Biochemist: Which surface of the target does the binder cover?

Structural biologist: A mostly helical face, with adjoining loops, of a putative sterol carrier protein from Flammeovirgaceae. The binder is an antibody Fv. All structures and changes in binding here come from computation, not experiment.

Biochemist: The target sequence is: MENVTVEEIMKSYQVRFLKDKAEGKTLCIQFDISGEGGKAFTLQIQNGTLETIEGLEGNADCVMSATAENYIQLETGVLNPVTAMFTGKVKASNMLKVTEFTSLFRGFVSVKNEGLI

The starting design is: VH: DVQLQESGPSLVKPSQTLSLTCSVTGDSVTNRLWSWIRKFPGNRLEYMGFVFNEKKKKYNPSLKSRISITRDTSKNQYYLDLNSVTTEDTATYYCANEDGDYWGQGTLVTVSA VL: DIVLTQSPATLSVTPGNSVSLSCRASQSVGEFLHWYQQKSHESPRLLIKYVLIRVSGIPSRFSGSGSGTDFTLSINSVETEDFGMYFCQQNTLFSTTFGGGTKLEIK

Predicted starting complex, target first:
């Protein structure tokens, strides 16, 4: 998995979104991705819909922070999530919300392997 | 290239503490989460826990009252201490990184009177 | 506590044939499911991480699939060096557990 960008990953969430599992749920996750190629964005889930918003918007249930390099490594399976969190390479303000978030999306590598992105 | 090597006793008496060392070469012990896994007779694997540093550790809840995993950055080693052992702690003990890329050869520890 | 149940316990196969090994989780682990091989007198060897990502150096005849609670390791055209134990592992922020294993043996 080469030449993956934060922009590509951010855009992938719409394809990865599990609408049926998100029915009746409200979740706001902010991504503060720093460094070369980083960007700030917000994923707002509301009752089975997903909106991607530029910037850190709304009242976040969780703020995820990482450098672009670490975020890309996390999403591409190079960096183990357990390792990422315990080493501080990826930080989350609410670990339970991270678990809820991941349950509403397919993995980046899975959808890329299927040719959907 | 990262290499891991277990060392320690092969025989421990019941009620004693089992203490093992993992020597790490090819990387700093500060750079990864380092784990212990054991394999019982009958081929069952059990994850025991990991250490990153003194504050960031995770232990299998079934072992939490008896286990300690620590590291020594000057020696580039990390350690397993398992208290109050019984014959049911007889197993092959492996050191490994948490990601599972690197494993030691394993060391058989027998707990018997 | 998340229990991983592997089936069958033993799978006999003639070299050249293909097999599928099953791993079922007692609750969803998402895509945080990994596969290990362990041959006699060797350490476990990571084959596939995150359901489908083959580790560098692992032959393409190994592949993984599944999500949530049901996972499969497939071996196309089994070779004699493939016989041994296979374990699934879940590795999440809250726990790490192994399945009970499947022994792959020559028929």
């Amino acid at each position: 998995m080469e030449n993956v960008t934060v922009e590509e990953i951010m855009k992938s969430y719409q394809v990865r979104f599990l609408k049926d599992k998100a029915e009746g749920k409200t979740l706001c996750i902010q991504f503060d991705i720093s460094g070369e190629g980083g960007k700030a964005f917000t994923l707002q889930i509301q009752n089975g819909t997903l909106e991607t918003i530029e910037g850190l918007e709304g009242n976040a249930d969780c703020v995820m922070s990482a450098t672009a390099e670490n975020y890309i490594q996390l999403e591409t399976g190079v960096l183990n999530p357990v390792t990422a969190m315990f080493t501080g390479k990826v930080k989350a303000s609410n670990m339970l919300k991270v678990t809820e978030f991941t349950s509403l999306f397919r993995g980046f590598v899975s959808v890329k392997n299927e040719g959907l992105i | 290239d990262v290499q891991l090597q277990e060392s320690g006793p092969s025989l421990v008496k019941p009620s004693q503490t089992l203490s093992l060392t993992c020597s790490v070469t090819g990387d700093s012990v500060t750079n990864r989460l380092w784990s212990w896994i054991r394999k019982f007779p009958g081929n069952r694997l059990e994850y025991m826990g990991f250490v990153f540093n003194e504050k960031k550790k995770k232990y299998n809840p079934s072992l939490k009252s008896r286990i300690s995993i620590t590291r020594d950055t000057s020696k580039n080693q990390y350690y397993l201490d398992l208290n109050s052992v019984t014959t049911e702690d007889t197993a092959t003990y492996y050191c490994a990184n948490e990601d599972g890329d690197y494993w030691g050869q394993g060391t058989l520890v027998t707990v018997s009177a | 506590d998340i229990v991983l149940t592997q089936s069958p316990a033993t799978l006999s196969v003639t070299p050249g044939n293909s097999v599928s090994l099953s791993c079922r989780a007692s609750q969803s682990v998402g895509e945080f499911l990994h596969w290990y091989q362990q041959k006699s007198h060797e350490s476990p060897r990571l084959l596939i991480k995150y359901v489908l990502i083959r580790v560098s150096g692992i032959p393409s005849r190994f592949s993984g699939s599944g999500s949530g609670t049901d996972f499969t390791l497939s071996i196309n055209s089994v070779e004699t060096e493939d016989f041994g134990m296979y374990f699934c592992q879940q590795n999440t922020l809250f726990s790490t557990t192994f399945g009970g294993g499947t022994k792959l043996e020559i028929k």

I number sequentially along each chain, marking heavy and light residues H: and L: and leaving target residues unprefixed. What comes of serine in place of L:Glu31, with aspartate in place of L:Asn91?

Structural biologist: Predicted affinity decreases sharply. The glutamate hydrogen-bonds to Ser110 and the Gly107 backbone, and the asparagine to Asn80. Both replacements merely graze the target, so either loss could matter.

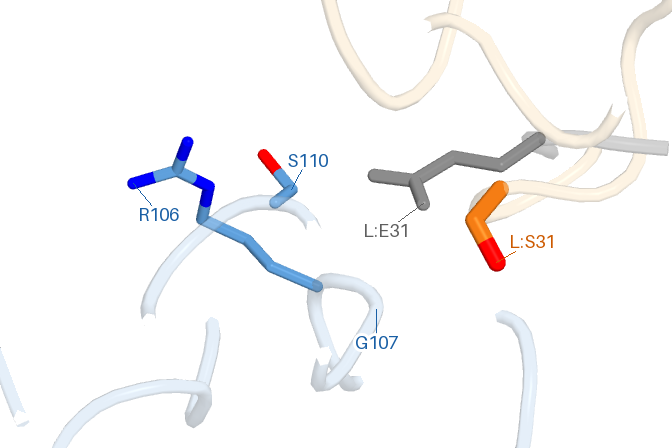
Serine in place of L:Glu31 near Arg106, Gly107 and Ser110, with the old side chain gray, the new one orange and target residues blue. Each close-up shows one of several predicted models, with close polar atoms joined by dashes; a bond that most other predictions lack is treated as absent in the text.

Biochemist: And valine in place of H:Glu98?

Structural biologist: It is predicted to be tolerated, with little change. Glutamate only brushes Asn80 and Val82, and valine Asn80 and Thr83, so little seems at stake. The working design, our best so far, stays unchanged.

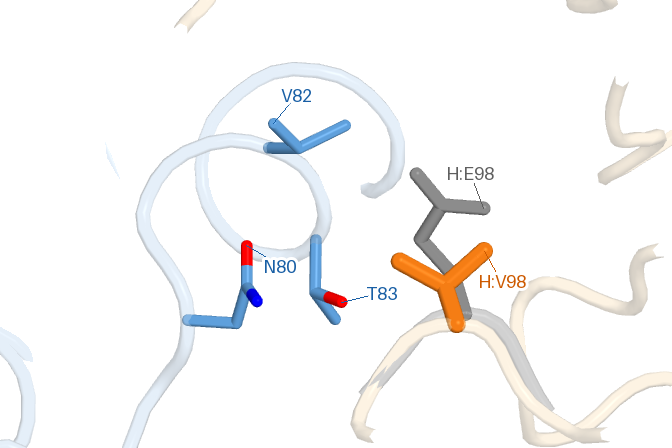
Valine in place of H:Glu98, near Asn80, Val82 and Thr83.

Biochemist: What about proline in place of H:Leu33?

Structural biologist: That is predicted to weaken binding greatly. Leucine lies against Val82, Thr83 and Phe86, whereas proline meets Thr83 and Thr87. Neighbors pick up Val82 and Phe86, but apparently cannot replace leucine's hydrophobic reach.

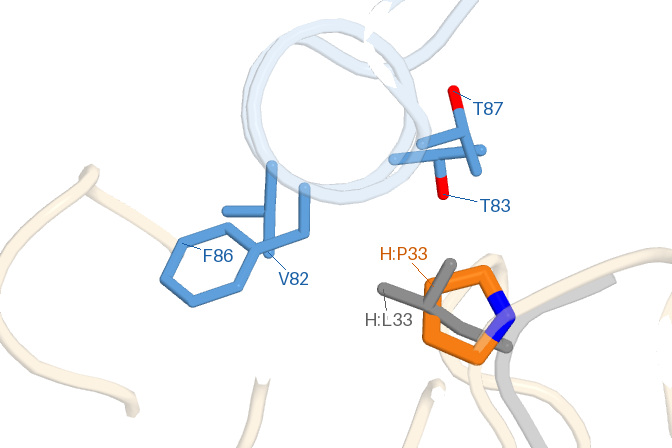
Proline in place of H:Leu33, with Val82, Thr83, Phe86 and Thr87.

Biochemist: Aspartate in place of L:Leu93?

Structural biologist: This mutant is predicted to be severely damaging. Leucine rests on Val82 and Met85; with aspartate, the complex cannot be modelled reliably. Burying a charge against those nonpolar side chains is probably costly.

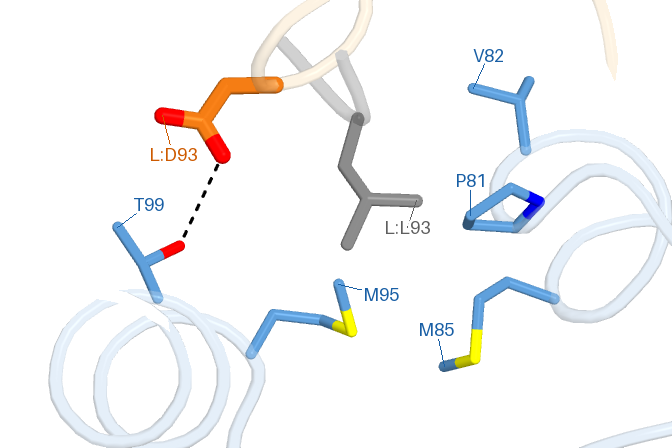
Aspartate in place of L:Leu93, near Pro81, Val82 and Met85.

Biochemist: Suppose we put asparagine in place of H:Glu98 and glutamine in place of H:Asp99.

Structural biologist: Predicted affinity hardly moves. Asparagine bonds to Asn80, and glutamine trades aspartate's hydrogen bond with Thr83 for bonds to the backbone at Val78 and Asn80. However, L:Asn91 loses Asn80 and L:Phe94 loses Leu96, so gains and losses may cancel.

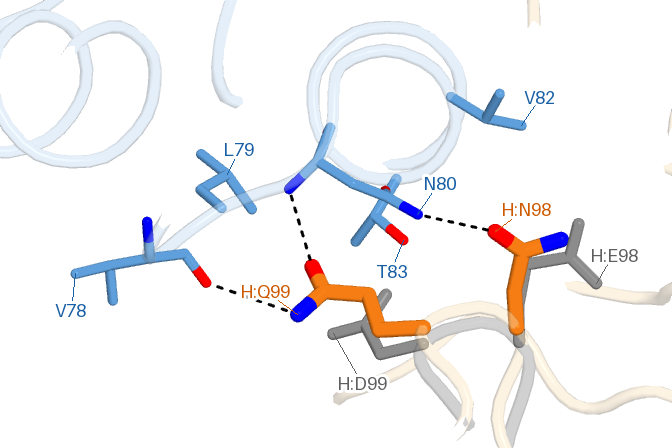
Asparagine in place of H:Glu98 and glutamine in place of H:Asp99, near Val78, Leu79, Asn80 and Thr83.

Biochemist: How does alanine in place of L:Gly30 fare?

Structural biologist: It is predicted to improve binding, and joins the working design. Glycine makes no consistent contact, and alanine just grazes Thr102, which explains little. Alanine might instead steady this first light-chain loop by restricting its backbone.

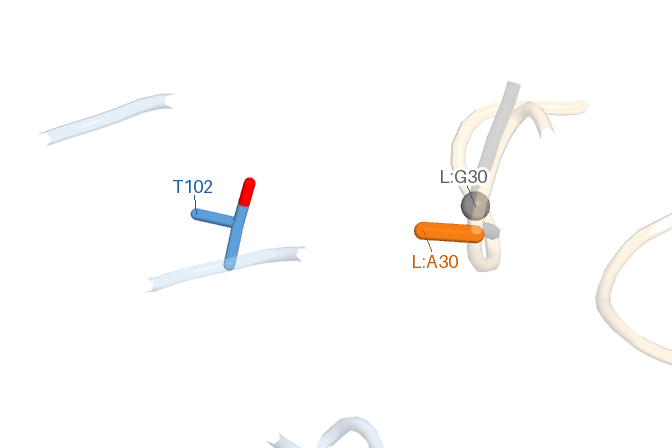
Alanine in place of L:Gly30, beside Thr102.

Biochemist: Isoleucine in place of H:Leu33, together with glycine in place of H:Phe50?

Structural biologist: The pair is predicted to diminish binding. Isoleucine keeps leucine's partners, but glycine gives up the ring's packing on Val82 and Phe86, and L:Phe94 leaves Thr99. The missing ring is the likelier cause, though neither edit appears alone.

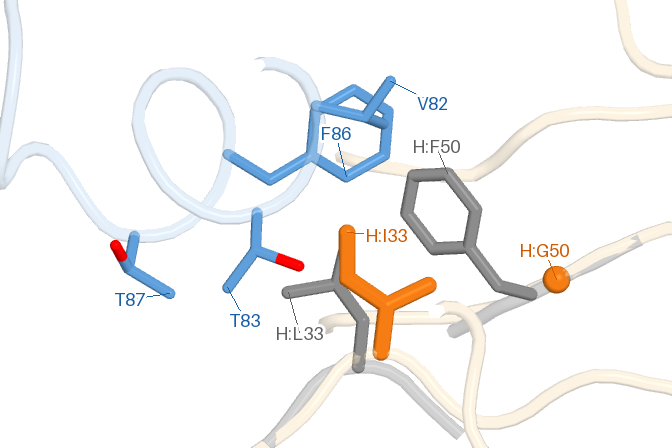
Isoleucine in place of H:Leu33 and glycine in place of H:Phe50, with Val82, Thr83 and Phe86.

Biochemist: Take tryptophan in place of L:Ile53 and histidine in place of L:Phe94.

Structural biologist: Predicted affinity decreases steeply. Tryptophan still touches Val109, but the more polar histidine abandons phenylalanine's hydrophobic seat on Leu96 and Thr99. Hydrogen bonds from H:Lys56 to the Phe86 backbone and L:Lys49 to the Gly77 backbone also vanish, suggesting a wider disturbance.

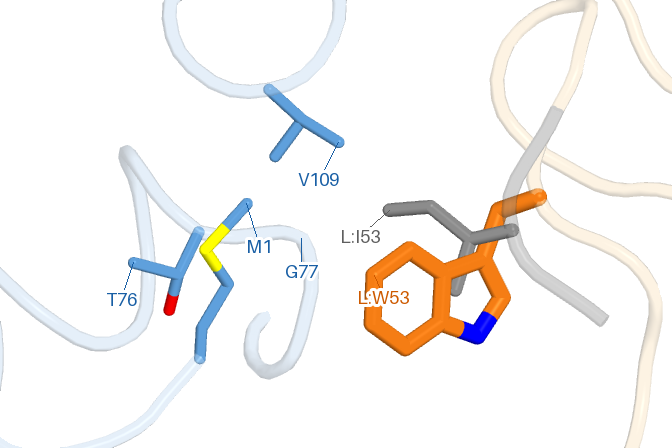
Tryptophan in place of L:Ile53, near Thr76, Gly77 and Val109.

Biochemist: What does aspartate in place of H:Leu33 do?

Structural biologist: It is predicted to impair binding badly, and no dependable arrangement of the complex emerges. A carboxylate presumably suits Val82 and Phe86 poorly, since they cannot replace the water it would shed.

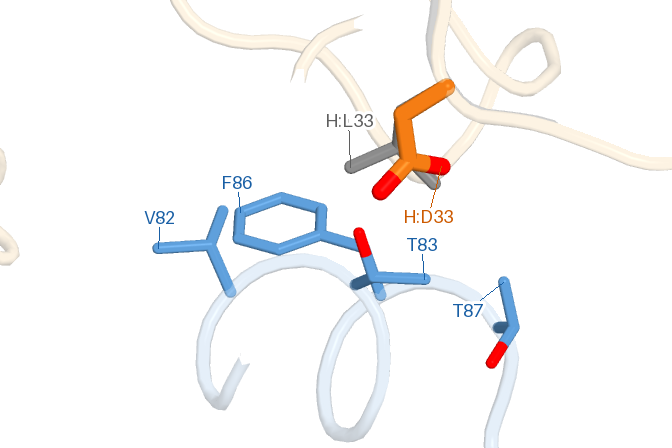
Aspartate in place of H:Leu33, laid onto the earlier design's pose, near Val82, Thr83 and Phe86.

Biochemist: And proline in place of H:Leu33, now that L:Ala30 is present?

Structural biologist: This mutant is predicted to weaken binding relative to the working design. Proline retains only Thr83, again suggesting that this position needs to reach Val82 and Phe86.

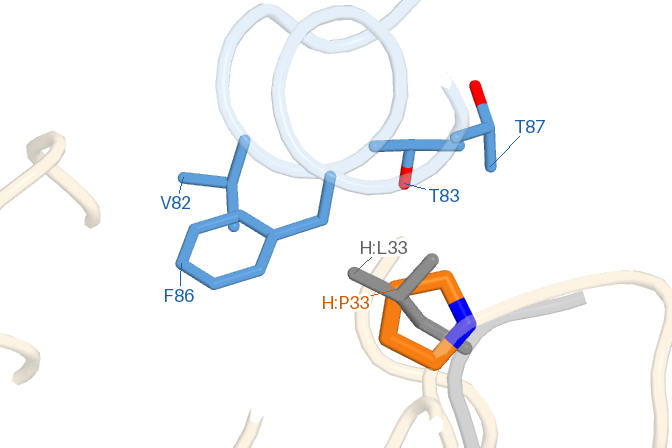
Proline in place of H:Leu33, with Val82, Thr83, Phe86 and Thr87.

Biochemist: Serine in place of H:Asp99?

Structural biologist: Predicted affinity is essentially unchanged, so we keep aspartate. In the working design it hydrogen-bonds to Asn80 and Thr83, whereas serine simply leans on Asn80. H:Glu98 takes over those bonds, which may compensate.

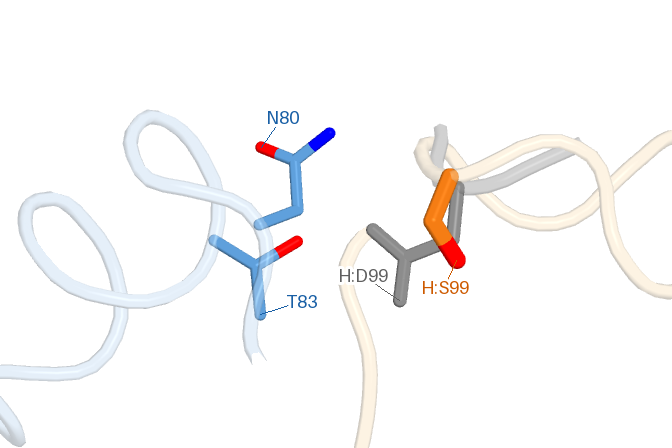
Serine in place of H:Asp99, beside Asn80 and Thr83.

Biochemist: How about leucine in place of H:Phe52, with histidine in place of L:Ile53?

Structural biologist: Together they are predicted to be very damaging. Their respective contacts with Thr87 and Val109 persist, leaving the size of the drop largely unexplained. The bond from L:Lys49 to Gly77 does disappear, as in the other mutant with a ring replacing L:Ile53.

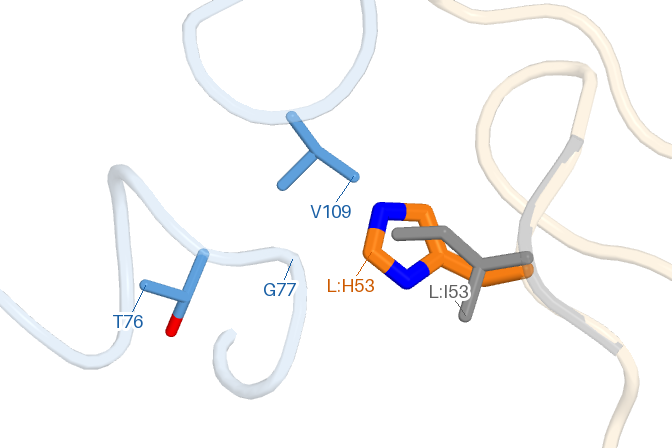
Histidine in place of L:Ile53, near Thr76, Gly77 and Val109.

Biochemist: Arginine in place of H:Leu33 and glutamate in place of L:Lys49?

Structural biologist: Predicted affinity decreases drastically, and the binder's placement becomes uncertain. Arginine brings bulk and charge to leucine's hydrophobic site, while glutamate cannot donate the framework lysine's hydrogen bond to Gly77. Either could be responsible.

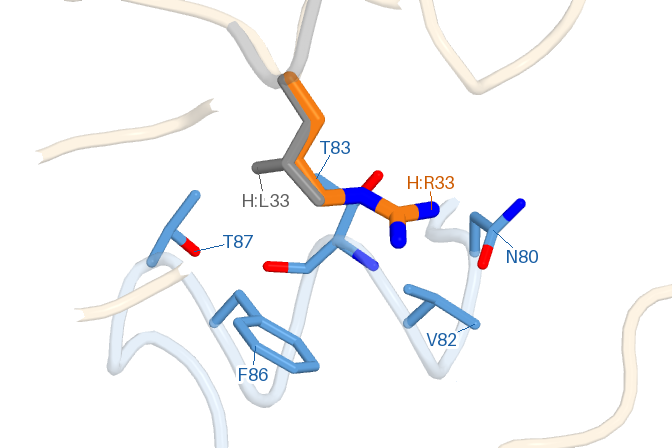
Arginine in place of H:Leu33, laid onto the earlier design's pose, near Val82, Thr83 and Phe86.

Biochemist: Consider asparagine in place of H:Asp99, plus threonine in place of L:Asn91.

Structural biologist: This combination is predicted to diminish binding. The new asparagine preserves the bonds to Asn80 and Thr83, and H:Glu98 adds its own. But threonine no longer reaches Asn80, and L:Leu93 slips off Met85, so I suspect the light-chain edit.

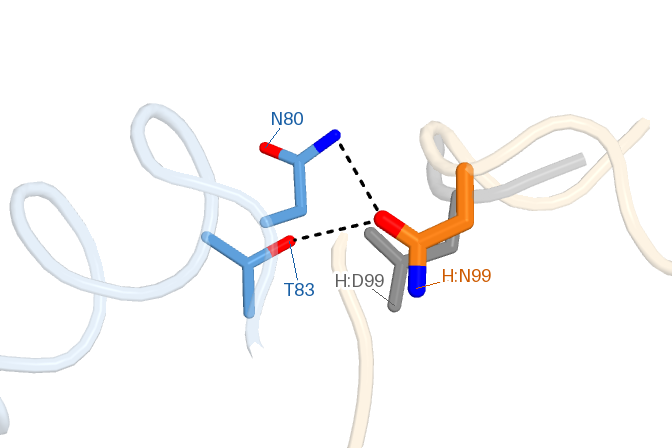
Asparagine in place of H:Asp99, beside Asn80 and Thr83.

Biochemist: What happens with arginine in place of H:Glu98 and histidine in place of L:Leu93?

Structural biologist: They are predicted to impair binding severely, leaving no trustworthy model of the complex. The glutamate has only marginal contacts to lose, though arginine could crowd the site. Histidine may fit poorly where leucine meets Val82 and Met85.

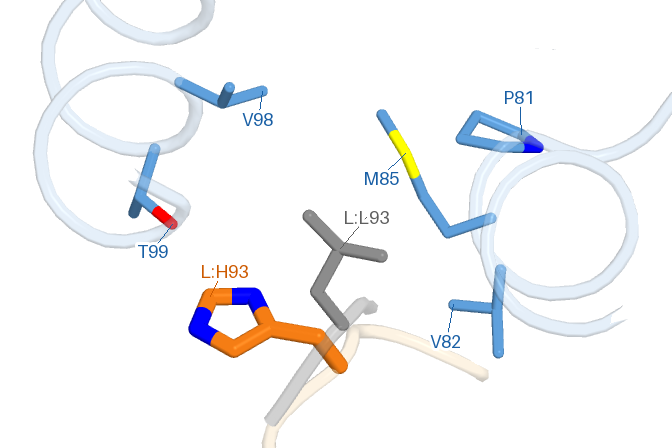
Histidine in place of L:Leu93, near Pro81, Val82 and Met85.

Biochemist: Tyrosine in place of L:Asn91?

Structural biologist: Predicted affinity decreases. The ring lies against Asn80 and Val82 but forfeits the hydrogen bond to Asn80. Extra packing apparently does not repay the loss of that polar partnership.

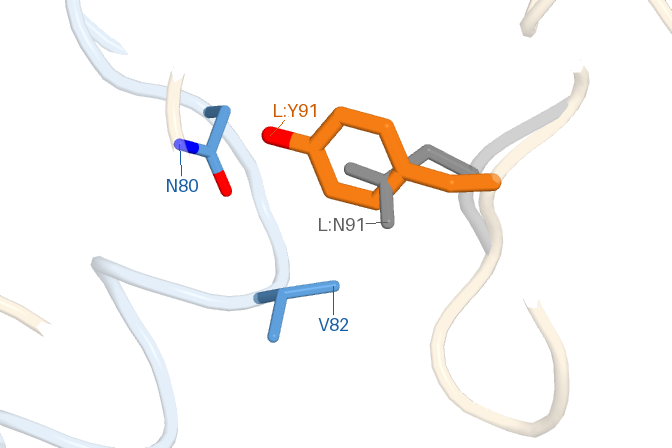
Tyrosine in place of L:Asn91, with Asn80 and Val82.

Biochemist: And glutamine in place of L:Asn91?

Structural biologist: Glutamine is predicted to strengthen binding, and enters the working design. It keeps the hydrogen bond to Asn80 and also packs against Val82, although L:Phe94 loses Thr99. The longer amide seems to provide the packing without tyrosine's sacrifice.

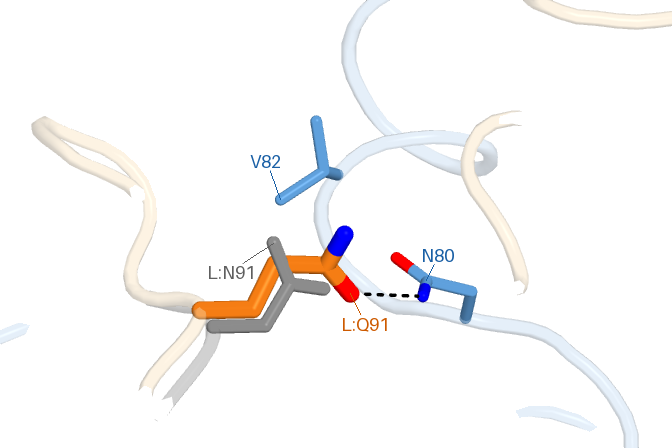
Glutamine in place of L:Asn91, with Asn80 and Val82.

Biochemist: What about valine in place of H:Glu98, combined with isoleucine in place of L:Leu52?

Structural biologist: Predicted affinity increases, and both edits are kept. Valine settles against Val82, which glutamate only brushes. Leucine by now touches just Ser110, while isoleucine spans Val109, Ser110 and Asn113. L:Glu31 also gains a salt bridge with Arg106, and L:Phe94 regains Thr99. Valine alone makes little difference in the starting design, hinting at isoleucine, but the background differs, so the credit stays unassigned.

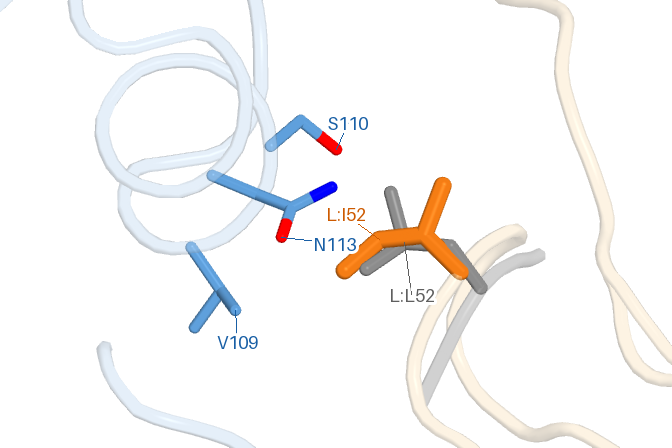
Isoleucine in place of L:Leu52, with Val109, Ser110 and Asn113.

Biochemist: Which design comes out best overall?

Structural biologist: That one, carrying H:Val98, L:Ala30, L:Ile52 and L:Gln91. Its interface is modelled with confidence, and its predicted affinity is far above the starting design's.

Its sequence is: VH: DVQLQESGPSLVKPSQTLSLTCSVTGDSVTNRLWSWIRKFPGNRLEYMGFVFNEKKKKYNPSLKSRISITRDTSKNQYYLDLNSVTTEDTATYYCANVDGDYWGQGTLVTVSA VL: DIVLTQSPATLSVTPGNSVSLSCRASQSVAEFLHWYQQKSHESPRLLIKYVIIRVSGIPSRFSGSGSGTDFTLSINSVETEDFGMYFCQQQTLFSTTFGGGTKLEIK

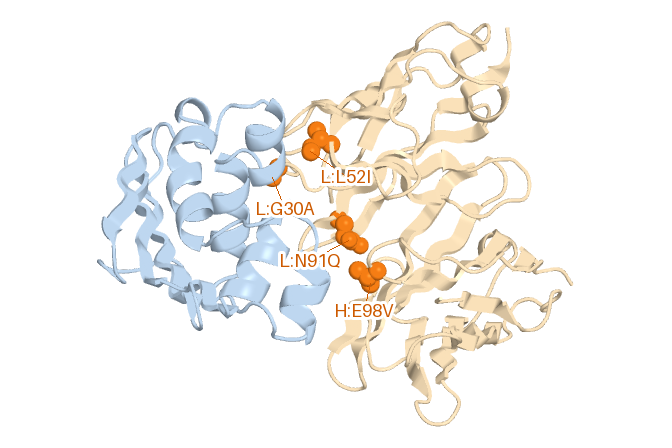
The final complex, with the target pale blue, the binder pale orange and side chains that differ from the start as orange spheres.

Biochemist: So what does this target want from a binder?

Structural biologist: The predictions favor hydrophobic cover over Val82, Met85 and Phe86, supplied by H:Leu33, H:Phe50 and L:Leu93, with L:Phe94 on Leu96 and Thr99. Near Asn80 they favor an amide long enough to reach Val82 too, as L:Gln91 does. Small L:Ala30 suits the edge, and H:Val98 and H:Asp99 occupy comparatively forgiving positions.

On evidence from paired edits only, they also favor branched aliphatic side chains against Val109, as in L:Ile52 and L:Ile53, and keeping H:Phe52 on Thr87, L:Glu31 beside Arg106 and Ser110, and L:Lys49 at Gly77. They argue against charge or proline in place of H:Leu33, polar replacements for L:Leu93, and trading the hydrogen bond to Asn80 for aromatic bulk.